A nanobody approaching this site on thioredoxin from Candidatus Thioglobus sp. meets mixed chemistry: serines around a cysteine, exposed valines, acidic side chains and open stretches of backbone. It must cover the nonpolar patches while giving partners to the polar groups it strips of water. All structures and binding effects described here are computed, and none has been tested experimentally.

Target sequence: MIKKIVKLSSASCSPCKQYEPIFNSFKSELESLGWTIEILDVTEDRGGAYAQKYGVRGVPATLIIEEGKDPVVKMGVVNSVSDLLDS

Starting nanobody: QVQLVESGGGLVQAGGSLRLSCAASGSNFRNAILGWYRQAPGKQRELVATITSGGSTRYADSVKGRFTISRDNAKNTVYLQMNSLKPEDTAVYYCRHLENGTGIMEIYWGQGTQVTVSS

Computed backbone of the complex, before any changes:
Amino acid sequence: MIKKIVKLSSASCSPCKQYEPIFNSFKSELESLGWTIEILDVTEDRGGAYAQKYGVRGVPATLIIEEGKDPVVKMGVVNSVSDLLDS
Amino acid sequence: QVQLVESGGGLVQAGGSLRLSCAASGSNFRNAILGWYRQAPGKQRELVATITSGGSTRYADSVKGRFTISRDNAKNTVYLQMNSLKPEDTAVYYCRHLENGTGIMEIYWGQGTQVTVSS
């Protein structure tokens, strides 16, 4: 069963730099809840494909992808697991 | 509102050349990271070329030496010069701009222009 979080960023993105330590502060909590985590650059092929597929119009963005559910796109800095997973 | 208008696509014989243009309006173009992507039928969209605000370029291995990306900040236009075209270059070519917004870096795409290379 797919249970994946994808963090989309770009190397020249100032808000992405801001988000990096924040996301890293709760990354292990997400992993302990069973999420697989990918961190991708939207200027590269795989990150660009994810951005196009899920209609992501900016970075940083966090995608929540679960088999059998509609994908969720959270734009900008997300400060906690609660903010990310509670819709 | 940023709008991107692509032009220059068409049908060309193998070995020929095309020049794609992407004109931007409403854009902070001078500071944008610009790129060209392409998507062939049944394939994922792939990077072709990028150019930074400082003018540094990067190319996919499959087009290196044949394609050249350039920018004209006075005309808010990015170009892709495509030489020595091959049938495998057949795809819809998309212009992409990355631009700073409030709290995010925004991603803008054009509508695409078809390039068809016949053998």

Numbering is sequential along each chain. Each trial mutates the template, the best design so far. Target residues are marked as such; all others belong to the nanobody.

## Trial 1

Under I33R and I104L, predicted binding is essentially unaffected. In CDR1, I33 only grazes target S12, whereas arginine hydrogen-bonds to the backbone of target A11. In CDR3, L104 keeps the packing on target V59 and adds target M75. The extra contacts bring no net gain, and the starting design remains the template.

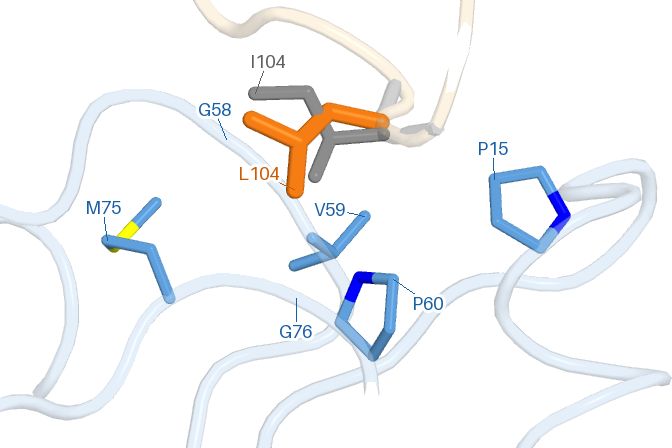
I104L near target V59 and M75, with the old side chain gray, the new one orange and target residues blue. These views use one predicted model apiece and draw its polar contacts as dashes; some don't hold up in repeat predictions, and the text doesn't count them.

## Trial 2

When L98E and I107T are applied in CDR3, binding should weaken. L98 and I107 both pack on target V42, and I107 also lies against target R57 and G58, pairing its backbone with the former. The mutant has no reliable pose. Polar replacements plausibly suit the valine poorly, and neither is kept.

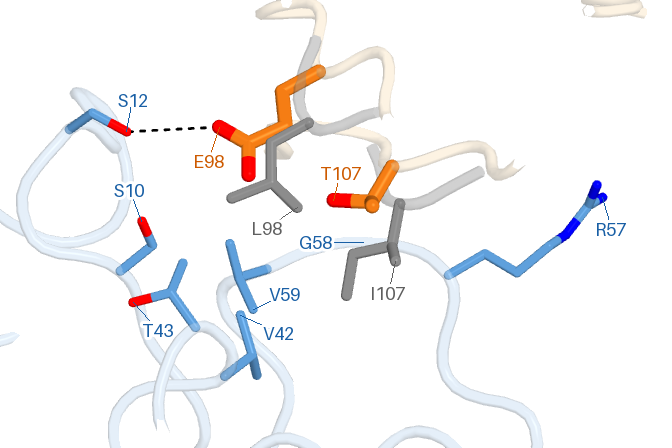
L98E and I107T near target V42, R57 and G58.

## Trial 3

The combination R58K, G103Y and I104S is predicted to be favorable for binding. In CDR2, lysine preserves the arginine's salt bridge to target E44. Y103, like glycine, brushes target P15, while S104 gives up packing on target V59. Framework W109 gains packing on target Q52. No single mutation can be credited, and all three enter the template.

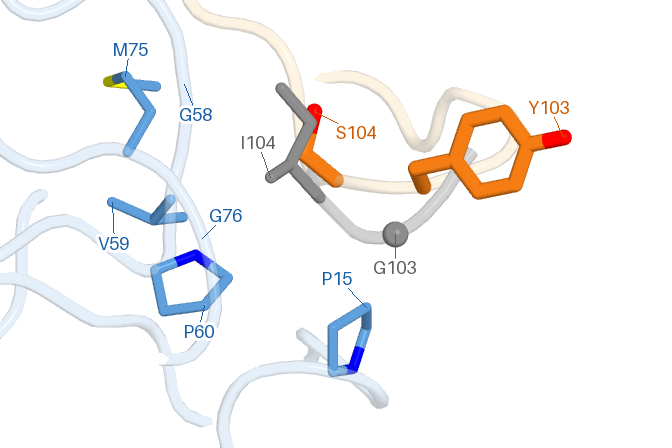
I104S and G103Y near target P15, V59 and P60.

## Trial 4

Under L98F, modelled binding is better. Leucine packs on target V42, and the larger ring also covers target T43, probably filling this surface more completely. Hydrogen bonds rearrange around it: Y37 and R96 release the target V42 backbone, R45 gains target Q52, and R96 and N100 reach the backbones of target G48 and S12, respectively. F98 is carried forward.

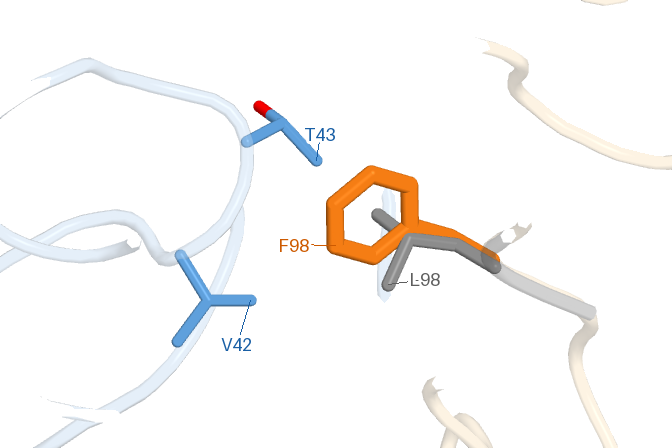
L98F beside target V42 and T43.

## Trial 5

When I33V and S104A are applied, binding should weaken sharply. In the template, I33 packs on target S12, and S104 skims target P15 and V59. Removing just a methylene and a hydroxyl leaves no dependable pose, an effect these modest contacts do not explain. The template stands.

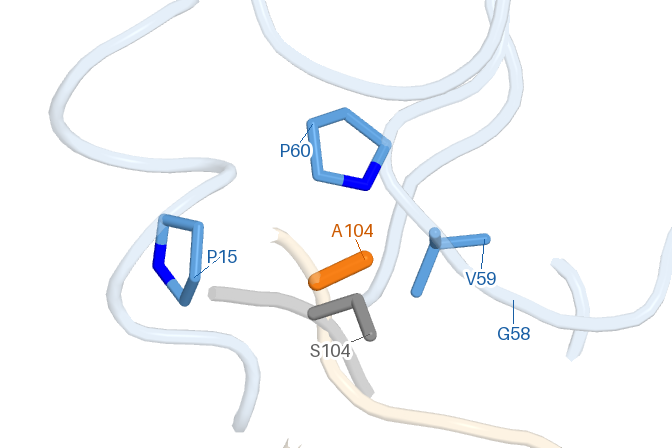
S104A near target P15 and V59.

## Trial 6

Pairing F98S with E106S is computed to be unfavorable for binding. Serine loses the ring's packing on target V42 and T43, while CDR3 position 106 stays peripheral to target R57 and G58. The pose shifts: R96 reaches target S10, but R45 leaves target Q52 and L47 loses its backbone hydrogen bond to target D45. The missing ring is the likelier cause, and both mutations are dropped.

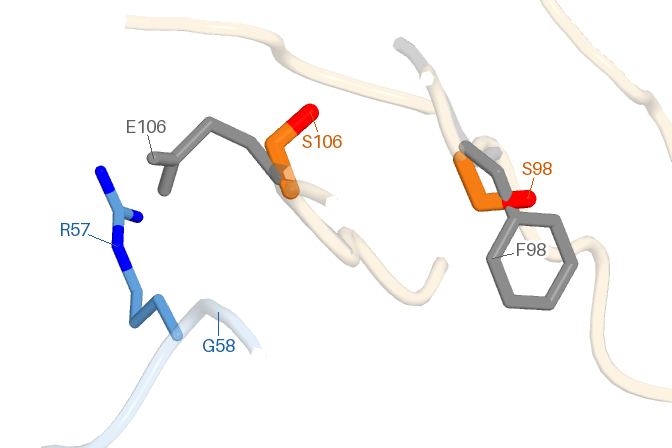
F98S and E106S near target R57 and G58, with the old binder laid onto the new pose.

## Trial 7

Under R96K, predicted binding is far worse. This CDR3 arginine hydrogen-bonds to target Q52 and the target G48 backbone. Lysine yields no credible pose, so retaining the charge is evidently insufficient, though the cause remains open. The template keeps R96.

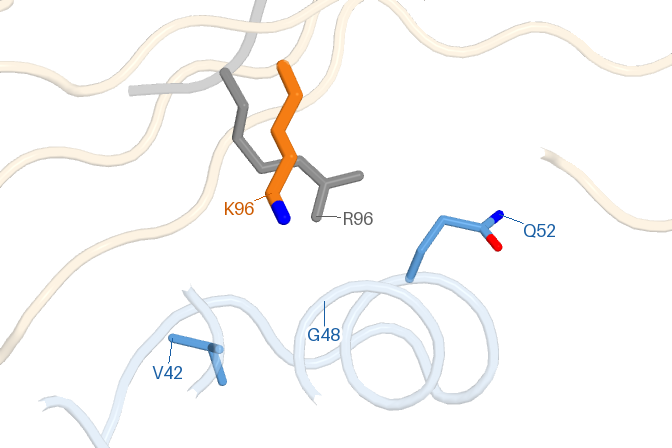
R96K near target V42, G48 and Q52.

## Trial 8

When T102A and I107P are applied, binding should weaken greatly. T102 in CDR3 hardly touches target P15, whereas I107 packs on target V42 and pairs backbones with target R57. No reliable pose emerges. Proline lacks an amide hydrogen and could disrupt that pairing, although its effect is not isolated. Neither mutation is retained.

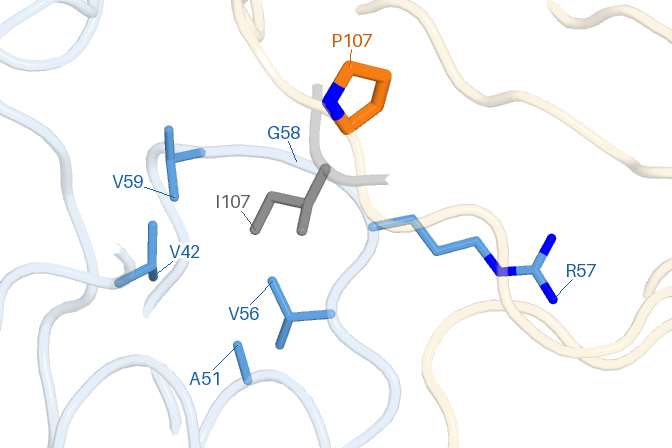
I107P near target V42, R57 and G58.

## Trial 9

Together, I33L, M105Q and E106F are predicted to be highly unfavorable for binding. Position 33 trades target S12 for T43, and position 106 remains marginal. In CDR3, Q105 keeps methionine's packing on target C13 and V59 and adds hydrogen bonds to target S10 and S12. However, R96 and N100 lose bonds to the backbones of target G48 and S14. The new bonds may not repay the cost of burying an amide, and the template is unchanged.

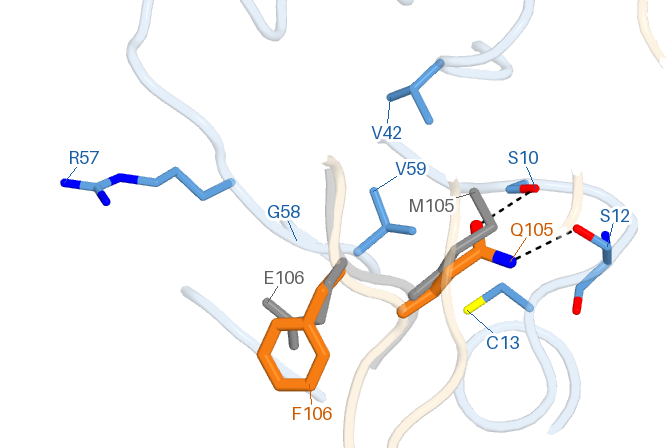
M105Q and E106F near target S12, C13, G58 and V59.

## Trial 10

Under N28D and R96L, modelled binding is far better. CDR1 position 28 has no persistent target contact in either form. Leucine surrenders the arginine's hydrogen bonds to target G48 and Q52, while framework R45 now packs on target G48 and bonds to its backbone. Removing a long cation may make room for R45, but N28D could also contribute. Both join the template.

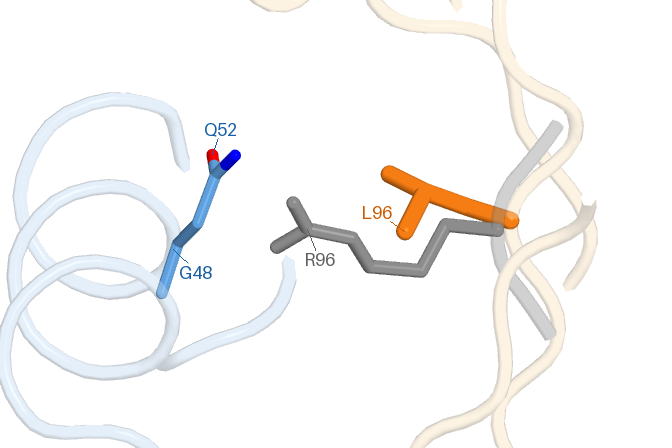
R96L near target G48 and Q52.

## Trial 11

When N100D and S104I are applied, binding should weaken markedly. N100 in CDR3 hydrogen-bonds to the backbones of target S12 and S14. Aspartate holds target S14 but loses the S12 bond, perhaps because a carboxylate cannot donate as an amide does. I104 restores packing on target V59, yet the pair is discarded.

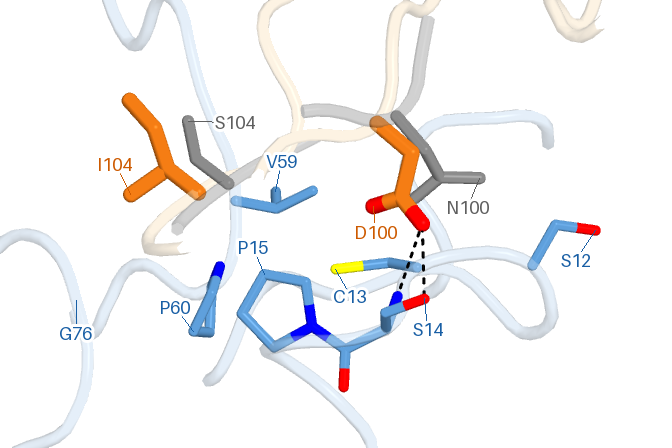
N100D and S104I near target S12, S14 and V59.

## Trial 12

N100Y is expected to be strongly unfavorable for binding. Asparagine nestles against target C13 and S14 while bonding to the nearby backbone. Tyrosine gives no trustworthy pose, suggesting that its ring cannot reproduce this compact polar fit. N100 stays.

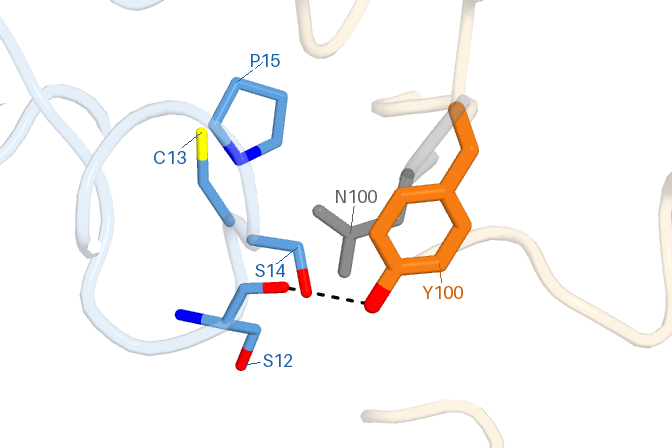
N100Y beside target S12, C13 and S14.

## Trial 13

Under Y103P, predicted binding is worse. Both residues merely brush target P15 and P60, so direct contacts do not explain the loss. Proline may alter the shape of CDR3, and Y103 is retained.

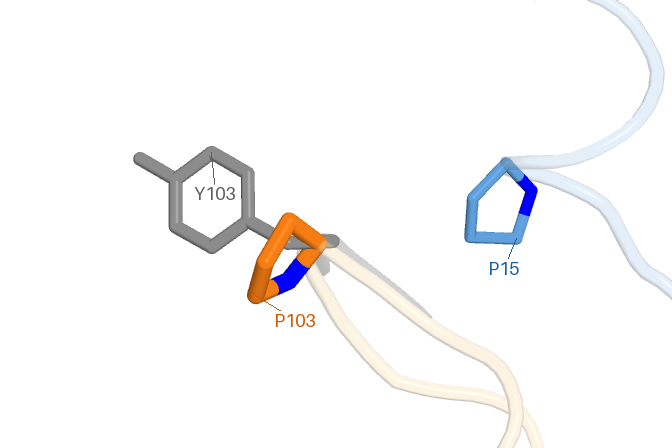
Y103P near target P15.

## Trial 14

When F98L is applied, binding should weaken substantially. Leucine keeps target T43 but loses V42, and R45 loses its hydrogen bonds to target G48 and Q52. New packing by M105 on target S12 and W109 on target Q52 does not compensate. The ring, which stays, appears to steady contacts beyond its own.

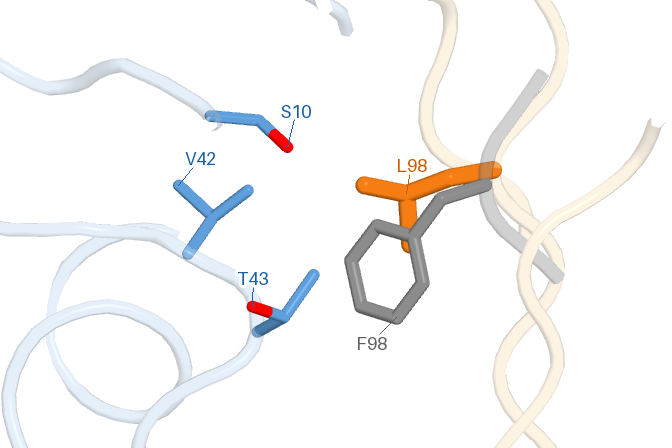
F98L near target V42 and T43.

## Trial 15

N100H is computed to be unfavorable for binding. Histidine only grazes target S12, forfeiting asparagine's backbone hydrogen bonds and its packing on target C13 and S14, although M105 gains target S10. Polarity alone seems insufficient without the amide's geometry, and the template stands.

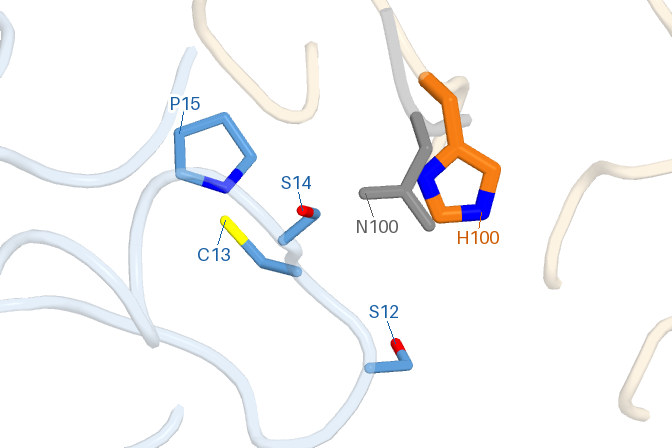
N100H beside target S12, C13 and S14.

## Trial 16

Under T50I, F98L and T102V, modelled binding is worse. In CDR2, I50 turns a glancing contact with target T43 into packing, L98 covers only target V42, and V102 drifts from target P15. Y37 gains bonds to the backbones of target V42 and E44, but R45 again loses target G48 and Q52. The decline is milder than with F98L alone, suggesting partial compensation, but nothing is carried forward.

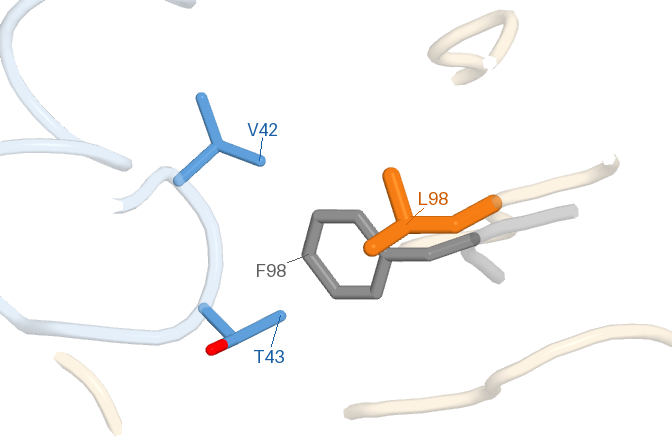
F98L beside target V42 and T43.

## Trial 17

When S104I and M105A are applied, binding should weaken severely. I104, like serine, makes only light contacts. Alanine keeps the backbone pairing with target V59 but loses methionine's packing on it. F98 picks up target S10, C13 and V59, perhaps moving toward the vacated space, while L47 loses packing on target E44 and D45. Both mutations are set aside.

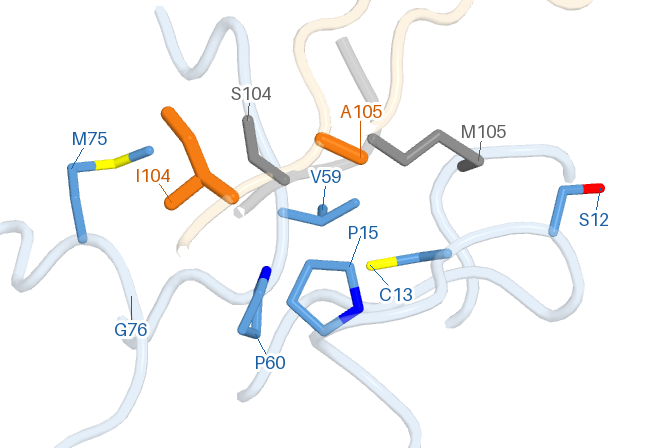
M105A and S104I near target C13, P15 and V59.

## Trial 18

Y103G is predicted to be very unfavorable for binding. Position 103 still skims target P15 and P60, but N100 loses its hydrogen bonds to the backbones of target S12 and S14. With the proline result, this suggests that tyrosine supports the loop conformation that places N100. The template keeps Y103.

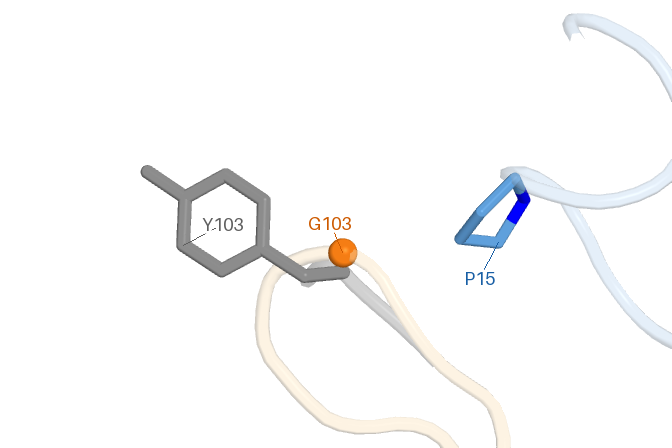
Y103G near target P15.

## What the predictions favor

The best design is that of trial 10, carrying N28D, R58K, R96L, L98F, G103Y and I104S. Its predicted binding is far better than that of the start, and its interface is modelled with confidence.

Final nanobody: QVQLVESGGGLVQAGGSLRLSCAASGSDFRNAILGWYRQAPGKQRELVATITSGGSTKYADSVKGRFTISRDNAKNTVYLQMNSLKPEDTAVYYCLHFENGTYSMEIYWGQGTQVTVSS

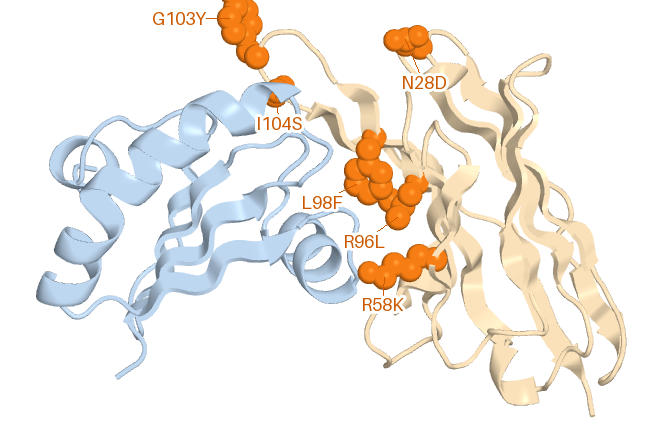
The final complex, with the target pale blue, the binder pale orange and side chains that differ from the start as orange spheres.

The predictions favor a nonpolar CDR3 core: phenylalanine at 98 over target V42 and T43, with M105 and I107 packing around target C13, V42 and V59 and pairing backbones with target V59 and R57. Beside it, they favor a compact, neutral amide at 100 for the target S12–S14 backbone, and tyrosine at 103, apparently for loop shape.

On the flank, framework R45 engages target G48 and Q52, Y37 also bonds to target Q52, L47 holds target E44 and D45, and a cation at 58 pairs with target E44. Leucine at 96, tested only alongside N28D, is preferred despite having no lasting contact.

The predictions disfavor smaller residues at 98, lysine at 96, aromatic rings at 100, and glycine or proline at 103. Combinations that shorten or add polarity to 105 or 107, or put aspartate at 100, also fare poorly. Added hydrogen bonds alone do not ensure better predicted binding.